A tryptophan on a helix, flanked by polar and charged side chains, marks this site on the alpha subunit of protein farnesyltransferase/geranylgeranyltransferase type-1. Every structure and binding verdict here comes from computation, not experiment.

Target sequence: MVDQNQEHKSDSPDLYDTADVFNYVLYRDRPEWKDVQPIAQDDGPARVVQIAYSTKFSDVYDYFRAVLKSGEKSLRALSLVTDAITLNPANYTVWIYRLEIVKHLKADLHNELDYISNVIREFTKNYQVWQYRKTIVEMLNDPSGELEFTADILDMDSKNYHAWQYRQWVLTTFRSYNNS

Starting minibinder: MSSSSSSSRRFIELFDAFTEAFLEGNPARLIEIIEDFLASDDGDDDDEEFAMFLANSFLRLFESQ

The two are predicted to dock like this:
Amino acid sequence: MVDQNQEHKSDSPDLYDTADVFNYVLYRDRPEWKDVQPIAQDDGPARVVQIAYSTKFSDVYDYFRAVLKSGEKSLRALSLVTDAITLNPANYTVWIYRLEIVKHLKADLHNELDYISNVIREFTKNYQVWQYRKTIVEMLNDPSGELEFTADILDMDSKNYHAWQYRQWVLTTFRSYNNS
Amino acid sequence: MSSSSSSSRRFIELFDAFTEAFLEGNPARLIEIIEDFLASDDGDDDDEEFAMFLANSFLRLFESQ
């Protein structure tokens, strides 16, 4: 039983969505990933009813499980984790592993700050994205863009409690409270 | 006075004023700022509740020093 979720759209056919599907290649179809055996999610005994995950979601996470098990910390693993985050930014394990890859590769943390900025703009109320930003700024020990960043988010959503709490954390961590 | 950006600007200005009071170590000034905000009769109950949330967040920081 094959489910073609690309054809099931809520409002109207979106030519951007159609082009996105046409240009995207599943990991199992990428020659540069042939050395990796994907690991399927263990659903237990076979069932008559299959839970409908998108093909893309299952494919990405099957490869993430394999990379996690092997411990591979490479540029291709970073790209895979980026896709996994976009599909489920609430996955704590994917964020921890991303950080391990970034540290191993000695990736430019300012580039990583730019990355998390874009992710937060998409998932402004997700707890994990704000915690990851906090970790990157702690590693940089440099808050210099953070008041401006939070102001941009608050222009979009003035009552975003995550953005206000993060802004307060920046002030409390990187400014003196002892004005004698 | 624009729609959503007007509301956002009021809270950012409030937060910045609270920040100045906090950096000066002056909780009395912070209380004056929130009292002036609440005395204004142009916000709804949700805006006043949120302004109190912001004020209390800074007051808790004073208590933790």
């Amino acid at each position: 039983m094959v489910d073609q979720n690309q054809e099931h759209k809520s409002d109207s056919p979106d030519l951007y969505d159609t082009a996105d599907v046409f240009n995207y290649v599943l990991y199992r179809d990428r020659p540069e990933w042939k050395d990796v055996q994907p690991i399927a999610q263990d659903d237990g005994p076979a069932r008559v009813v299959q839970i409908a995950y998108s093909t893309k979601f299952s494919d990405v996470y099957d490869y993430f499980r394999a990379v996690l098990k092997s411990g591979e910390k490479s540029l291709r693993a970073l790209s895979l984790v980026t896709d996994a985050i976009t599909l489920n930014p609430a996955n704590y394990t994917v964020w921890i592993y991303r950080l391990e890859i970034v540290k191993h590769l000695k990736a430019d943390l300012h580039n990583e700050l730019d990355y998390i900025s874009n992710v937060i703009r998409e998932f402004t109320k997700n707890y994990q994205v704000w915690q990851y930003r906090k970790t990157i700024v702690e590693m940089l020990n440099d808050p210099s863009g953070e008041l401006e960043f939070t102001a941009d988010i608050l222009d979009m959503d003035s009552k975003n409690y995550h953005a206000w709490q993060y802004r307060q954390w920046v002030l409390t961590t990187f400014r003196s409270y002892n004005n004698s | 006075m624009s729609s959503s950006s007007s509301s956002s600007r009021r809270f950012i200005e409030l937060f910045d004023a609270f920040t100045e009071a906090f950096l000066e170590g002056n909780p009395a000034r912070l209380i004056e700022i929130i009292e002036d905000f609440l005395a204004s009769d142009d916000g709804d109950d949700d805006d006043e509740e949120f302004a109190m949330f912001l004020a209390n967040s800074f007051l808790r920081l004073f208590e933790s020093q």

The binder has 65 residues, so all higher numbers belong to the target. Initially, the binder's Phe11, Ile12 and Phe15 in helix 1 and Phe50 and Leu54 in helix 3 surround that tryptophan, Trp164. Binder Asp16 and Asp47 form salt bridges with target Arg167 and Lys159, respectively. Each step mutates the parent, the best design so far.

## Step 1: positions 12, 15 and 54

What happens with aspartate in place of Ile12, glycine in place of Phe15 and isoleucine in place of Leu54?

Prediction: Affinity decreases, and the parent stays. All three original residues touch Trp164, with Phe15 also reaching Arg167, Gln168 and Leu171. Losing nonpolar cover is a plausible cause, but the variant cannot be placed reliably.

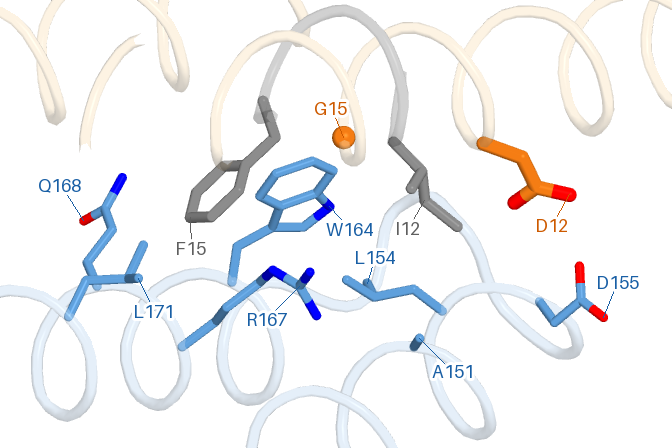
Aspartate in place of Ile12 and glycine in place of Phe15 near target Trp164 and Arg167, with old side chains gray, new ones orange and target residues blue. Dashes in these pictures mark polar contacts in a single prediction; only those that persist from model to model count as bonds in the text.

## Step 2: positions 11, 24 and 54

What about tryptophan in place of Phe11, glutamine in place of Glu24 and aspartate in place of Leu54?

Prediction: Affinity is about unchanged, so nothing carries forward. In a shifted pose, Trp11 keeps the contact with Trp164, Asp54 loses it, and position 24 remains unengaged. The larger ring may offset the missing leucine.

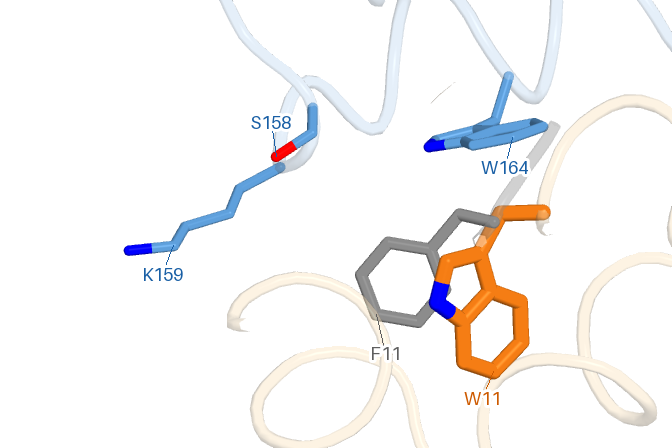
Tryptophan in place of Phe11, with target Ser158, Lys159 and Trp164.

## Step 3: positions 22, 23 and 61

How does the binder fare with tyrosine in place of Phe22, histidine in place of Leu23 and serine in place of Leu61?

Prediction: Affinity decreases, and the mutations are dropped. In the parent, Leu23 rests against Arg175 and Leu61 against Gln168, while Phe22 has no steady partner. Polar replacements may weaken that packing, though no dependable pose shows it.

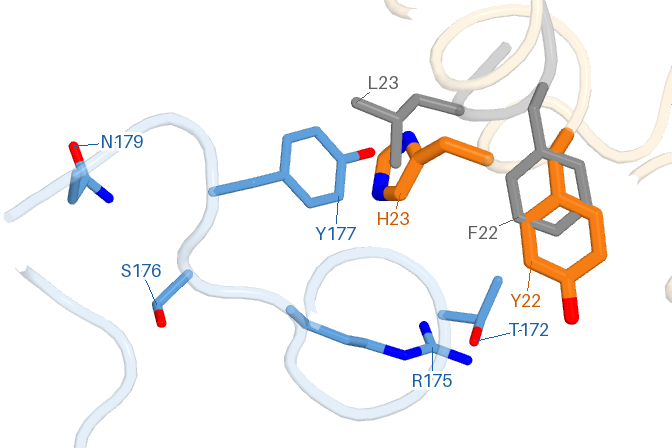
Histidine in place of Leu23 and tyrosine in place of Phe22, with target Thr172 and Arg175.

## Step 4: positions 23, 24 and 47

What follows from methionine in place of Leu23, proline in place of Glu24 and tyrosine in place of Asp47?

Prediction: Modelled affinity decreases, leaving the parent in place. The pose is uncertain, including whether Met23 still meets Arg175. Tyrosine cannot reproduce Asp47's salt bridge to Lys159, and although Glu24 has no steady target contact, proline there may distort helix 1.

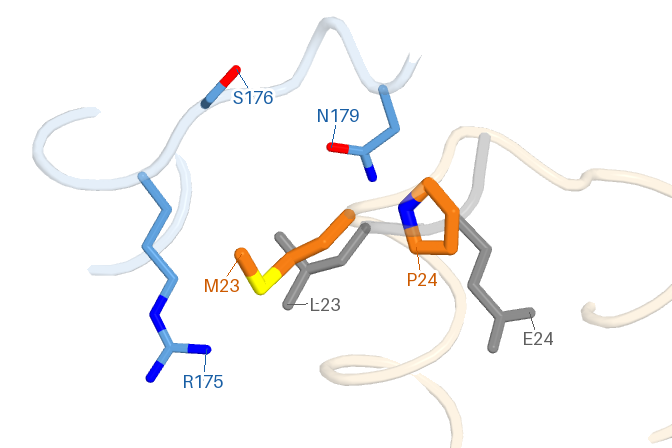
Methionine in place of Leu23 and proline in place of Glu24, laid onto the parent's pose near target Arg175.

## Step 5: positions 15, 46 and 54

Which way does affinity go with isoleucine in place of Phe15, glutamine in place of Asp46 and phenylalanine in place of Leu54?

Prediction: It decreases, and the parent stands. Asp46 only grazes Lys159, so suspicion falls on the two reshaped side chains that border Trp164. Without a trustworthy pose, that remains an inference.

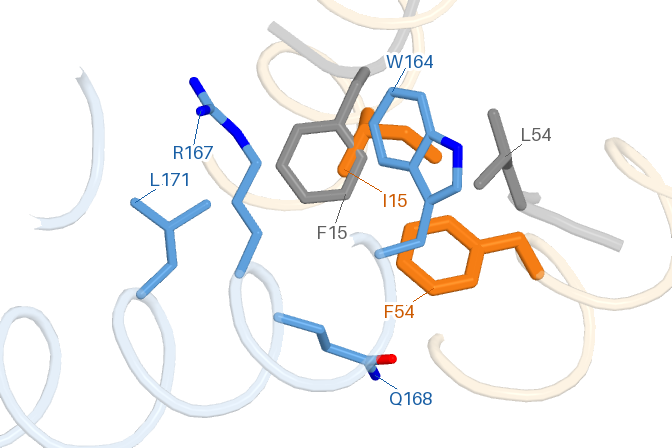
Isoleucine in place of Phe15 and phenylalanine in place of Leu54, with target Trp164 and Gln168.

## Step 6: positions 15, 16 and 47

What if isoleucine in place of Phe15 comes with tyrosine in place of Asp16 and glutamate in place of Asp47?

Prediction: Computed affinity again decreases, and none is kept. The new contacts are unresolved. Glutamate preserves the charge that pairs with Lys159, so likelier costs are Phe15's broad ring and Asp16's salt bridge to Arg167.

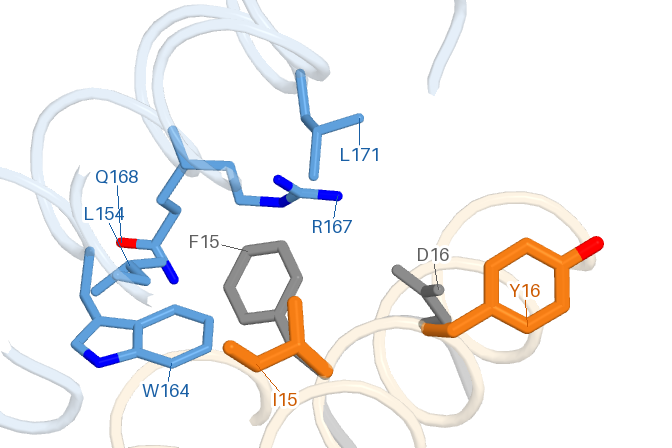
Isoleucine in place of Phe15 and tyrosine in place of Asp16, laid onto the parent's pose near target Trp164 and Arg167.

## Step 7: positions 12, 15 and 54

What would you expect from leucine in place of Ile12, glutamine in place of Phe15 and phenylalanine in place of Leu54?

Prediction: Affinity holds roughly level, and the parent remains. The binder shifts: Leu12 leaves Trp164 and skims Asp155, Gln15 lies against Leu154, Trp164 and Arg167, and Phe54 spans Tyr161, Trp164 and Gln165. Binder Leu14 and Phe18 take over from Phe11 on Trp164, perhaps compensating for lost contacts.

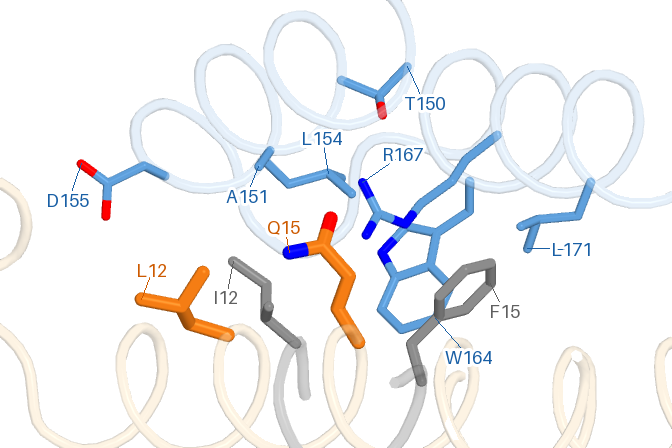
Glutamine in place of Phe15 and leucine in place of Ile12, with target Leu154, Asp155 and Trp164.

## Step 8: positions 11, 24 and 53

What comes of tryptophan in place of Phe11, arginine in place of Glu24 and tyrosine in place of Phe53?

Prediction: Affinity increases, making this the new parent. Trp11 offers Trp164 a larger ring, while Tyr53 keeps the contact with Tyr161 and adds a hydrogen bond to Gln165. Position 24 still has no steady partner. Either aromatic mutation could contribute, but neither is tested alone.

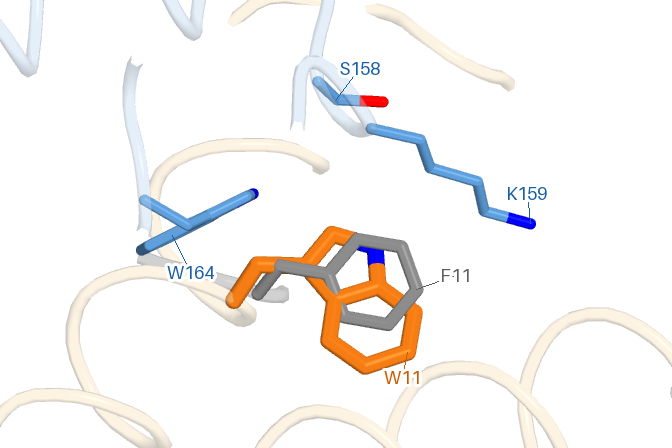
Tryptophan in place of Phe11, with target Ser158, Lys159 and Trp164.

## Step 9: positions 8, 19 and 20

What is the effect of threonine in place of Ser8, serine in place of Thr19 and aspartate in place of Glu20?

Prediction: Affinity increases greatly, and all three carry forward. Asp20 forms a salt bridge with Arg175 that the longer glutamate lacks. Thr8 stays against Asp155, trading a hydrogen bond there for contact with Leu154, and Ser19 still meets Leu171. The gains apparently outweigh the loss of Asp47's salt bridge and of hydrogen bonds from Tyr53 and Ser57.

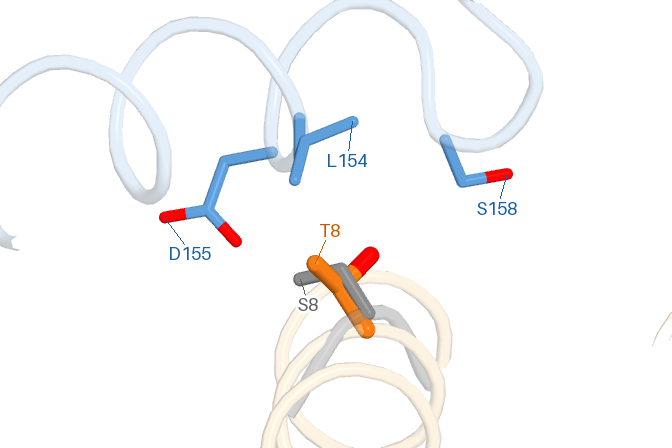
Threonine in place of Ser8, with target Leu154, Asp155 and Ser158.

## Step 10: positions 23, 46 and 58

How do lysine in place of Leu23, asparagine in place of Asp46 and methionine in place of Phe58 play out?

Prediction: Expected affinity decreases sharply, so the parent stays. Where leucine lies along Arg175, Lys23 brings a positive charge that probably repels it. Met58 also gives up Phe58's contact with Gln168, while position 46 has no steady contact either way.

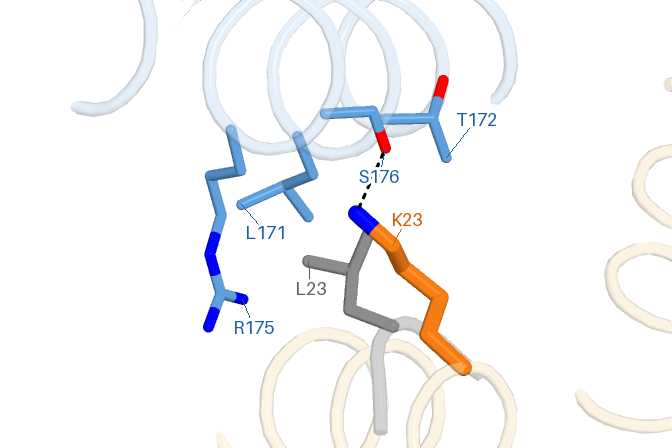
Lysine in place of Leu23, with target Thr172 and Arg175.

## Step 11: positions 23, 54 and 57

And phenylalanine in place of Leu23, methionine in place of Leu54 and alanine in place of Ser57?

Prediction: A large decrease in affinity rules this set out. The contacts do not explain it: Phe23 still meets Arg175, Met54 still meets Trp164, and Ala57 keeps the backbone hydrogen bond to Gln168.

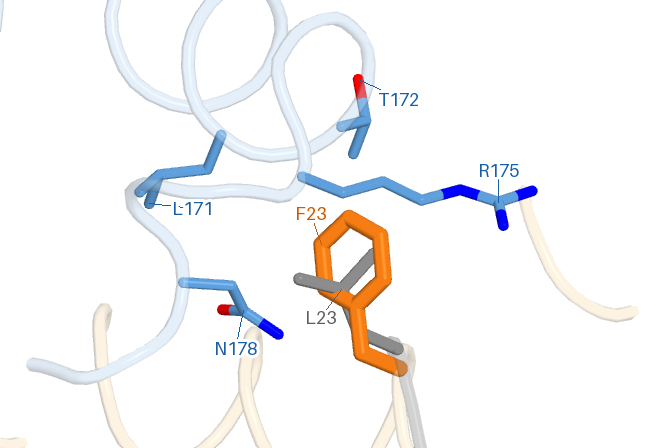
Phenylalanine in place of Leu23, with target Leu171, Thr172 and Arg175.

## Step 12: positions 11, 16 and 19

Where do methionine in place of Trp11, phenylalanine in place of Asp16 and methionine in place of Ser19 lead?

Prediction: Affinity decreases steeply, and the parent is retained. The mutations remove a ring from beside Trp164 and a countercharge from Arg167, and add bulk near Leu171. Any could matter, and no reliable pose separates them.

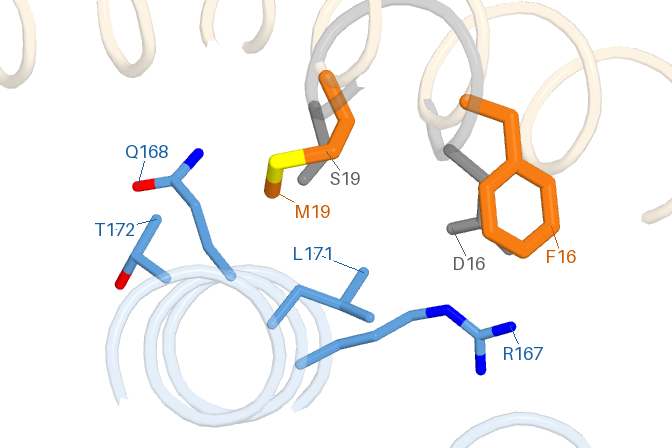
Methionine in place of Ser19 and phenylalanine in place of Asp16, with target Arg167 and Leu171.

## Step 13: positions 4, 53 and 62

What happens with leucine in place of Ser4, glutamate in place of Tyr53 and glycine in place of Phe62?

Prediction: Modelled affinity increases, and this becomes the parent. In the opening loop, Leu4 reaches Ala151 and Asp155, where serine has no steady contact, and Ser5 and Thr8 gain hydrogen bonds to Asp155. Glu53 lies against Tyr161 and hydrogen-bonds to it, whereas Tyr53 only brushes it. Position 62 stays unengaged. Both the loop and the carboxylate plausibly help.

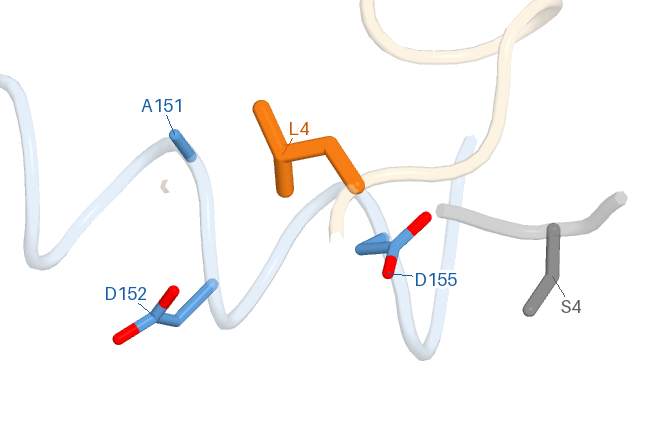
Leucine in place of Ser4 near target Ala151 and Asp155, with the old binder laid onto the new pose.

## Step 14: positions 5, 41 and 53

What about lysine in place of Ser5, proline in place of Asp41 and tyrosine in place of Glu53?

Prediction: Affinity scarcely moves, so the parent stays. Lys5 keeps the backbone hydrogen bond to Asp155 and also bonds to that residue's main chain, while loop position 41 has no steady partner. Tyr53 loses the bond to Tyr161, possibly balanced by gains such as Phe22 meeting Thr172.

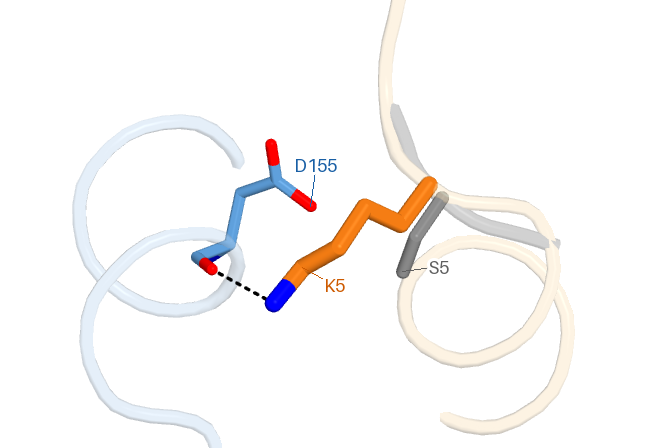
Lysine in place of Ser5, with target Asp155.

## Step 15: positions 26, 53 and 56

What if tyrosine in place of Glu53 comes instead with aspartate in place of Asn26 and arginine in place of Asn56?

Prediction: This time affinity decreases, and the set is dropped. Positions 26 and 56 make no steady target contact before or after. Tyr161 loses hydrogen bonds from both Glu53 and Arg60, along with Leu54's packing, which may account for the decline.

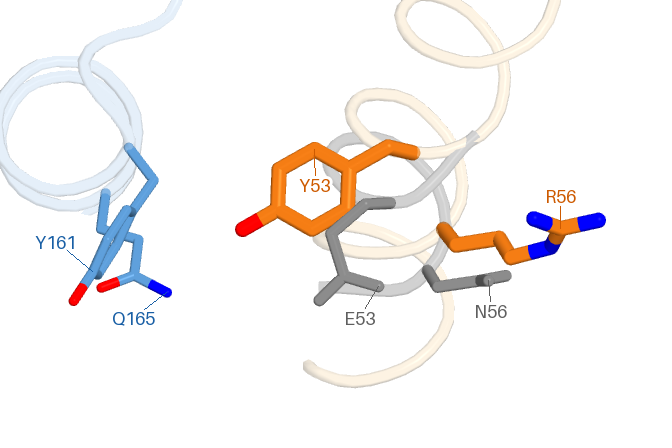
Tyrosine in place of Glu53 and arginine in place of Asn56, with target Tyr161 and Gln165.

## Step 16: positions 3, 47 and 54

How does the binder respond to arginine in place of Ser3, alanine in place of Asp47 and methionine in place of Leu54?

Prediction: Computed affinity decreases greatly, and the parent stands. Arg3, like serine, merely grazes Asp155. Ala47 forfeits the salt bridge to Lys159, present again in this parent, and Met54 keeps Trp164 but loses Tyr161. Phe50, Glu53 and Arg60 also lose contacts with Tyr161, suggesting a loosened helix 3.

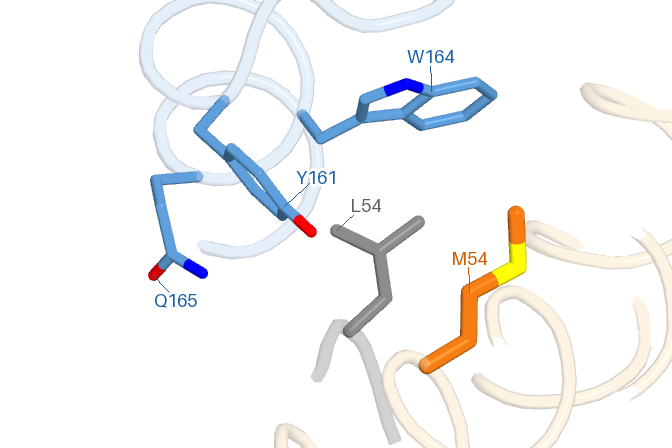
Methionine in place of Leu54, with target Tyr161, Trp164 and Gln165.

## Step 17: positions 16, 60 and 61

What follows from asparagine in place of Asp16, proline in place of Arg60 and isoleucine in place of Leu61?

Prediction: Affinity decreases sharply, and none is kept. The salt bridge to Arg167, the hydrogen bond to Tyr161 and the packing against Thr172 disappear, respectively. Asparagine lacks aspartate's charge and proline may disrupt helix 3, so the cause could be shared.

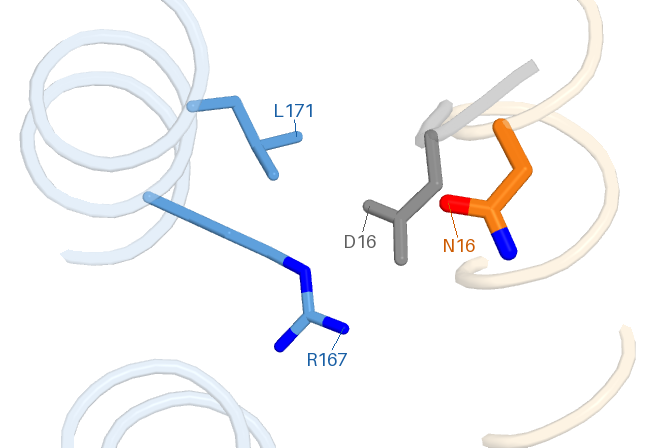
Asparagine in place of Asp16, with target Arg167 and Leu171.

## What the target wants

The best design comes from step 13, with predicted affinity far above the start. It carries Trp11 and Arg24 from step 8, Thr8, Ser19 and Asp20 from step 9, and Leu4, Glu53 and Gly62 from step 13.

Final sequence: MSSLSSSTRRWIELFDAFSDAFLRGNPARLIEIIEDFLASDDGDDDDEEFAMELANSFLRLGESQ

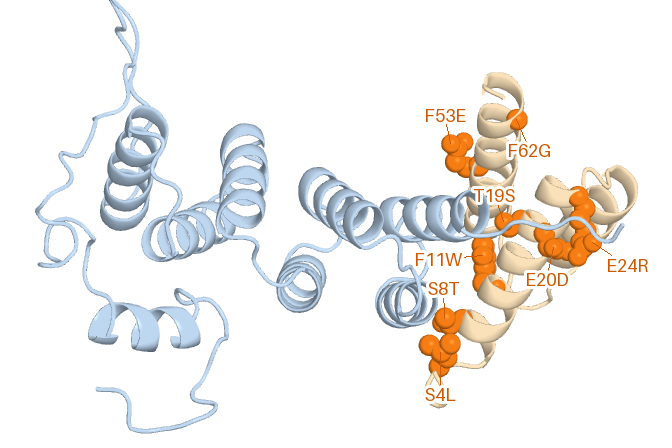
The whole final complex, with the target pale blue, the binder pale orange and side chains that differ from the start as orange spheres.

The predictions favor a nonpolar collar around target Trp164, built from binder Trp11, Ile12, Phe15, Phe50 and Leu54. Around it they favor aspartates at binder positions 16, 20 and 47, facing Arg167, Arg175 and Lys159. Leu4 and the hydroxyl-bearing Ser5 and Thr8 suit the Asp155 edge, a small Ser19 fits beside Leu171, and Glu53 and Arg60 supply hydrogen bonds to Tyr161.

They also favor keeping leucine at position 23, since every set that replaces it lowers predicted affinity. They disfavor removing the charge at 16 or 47, methionine at 54 and proline within the contacting helices, while polar residues at 15 or 54 only break even, in shifted poses. Because the mutations come in groups, each of these preferences remains an inference.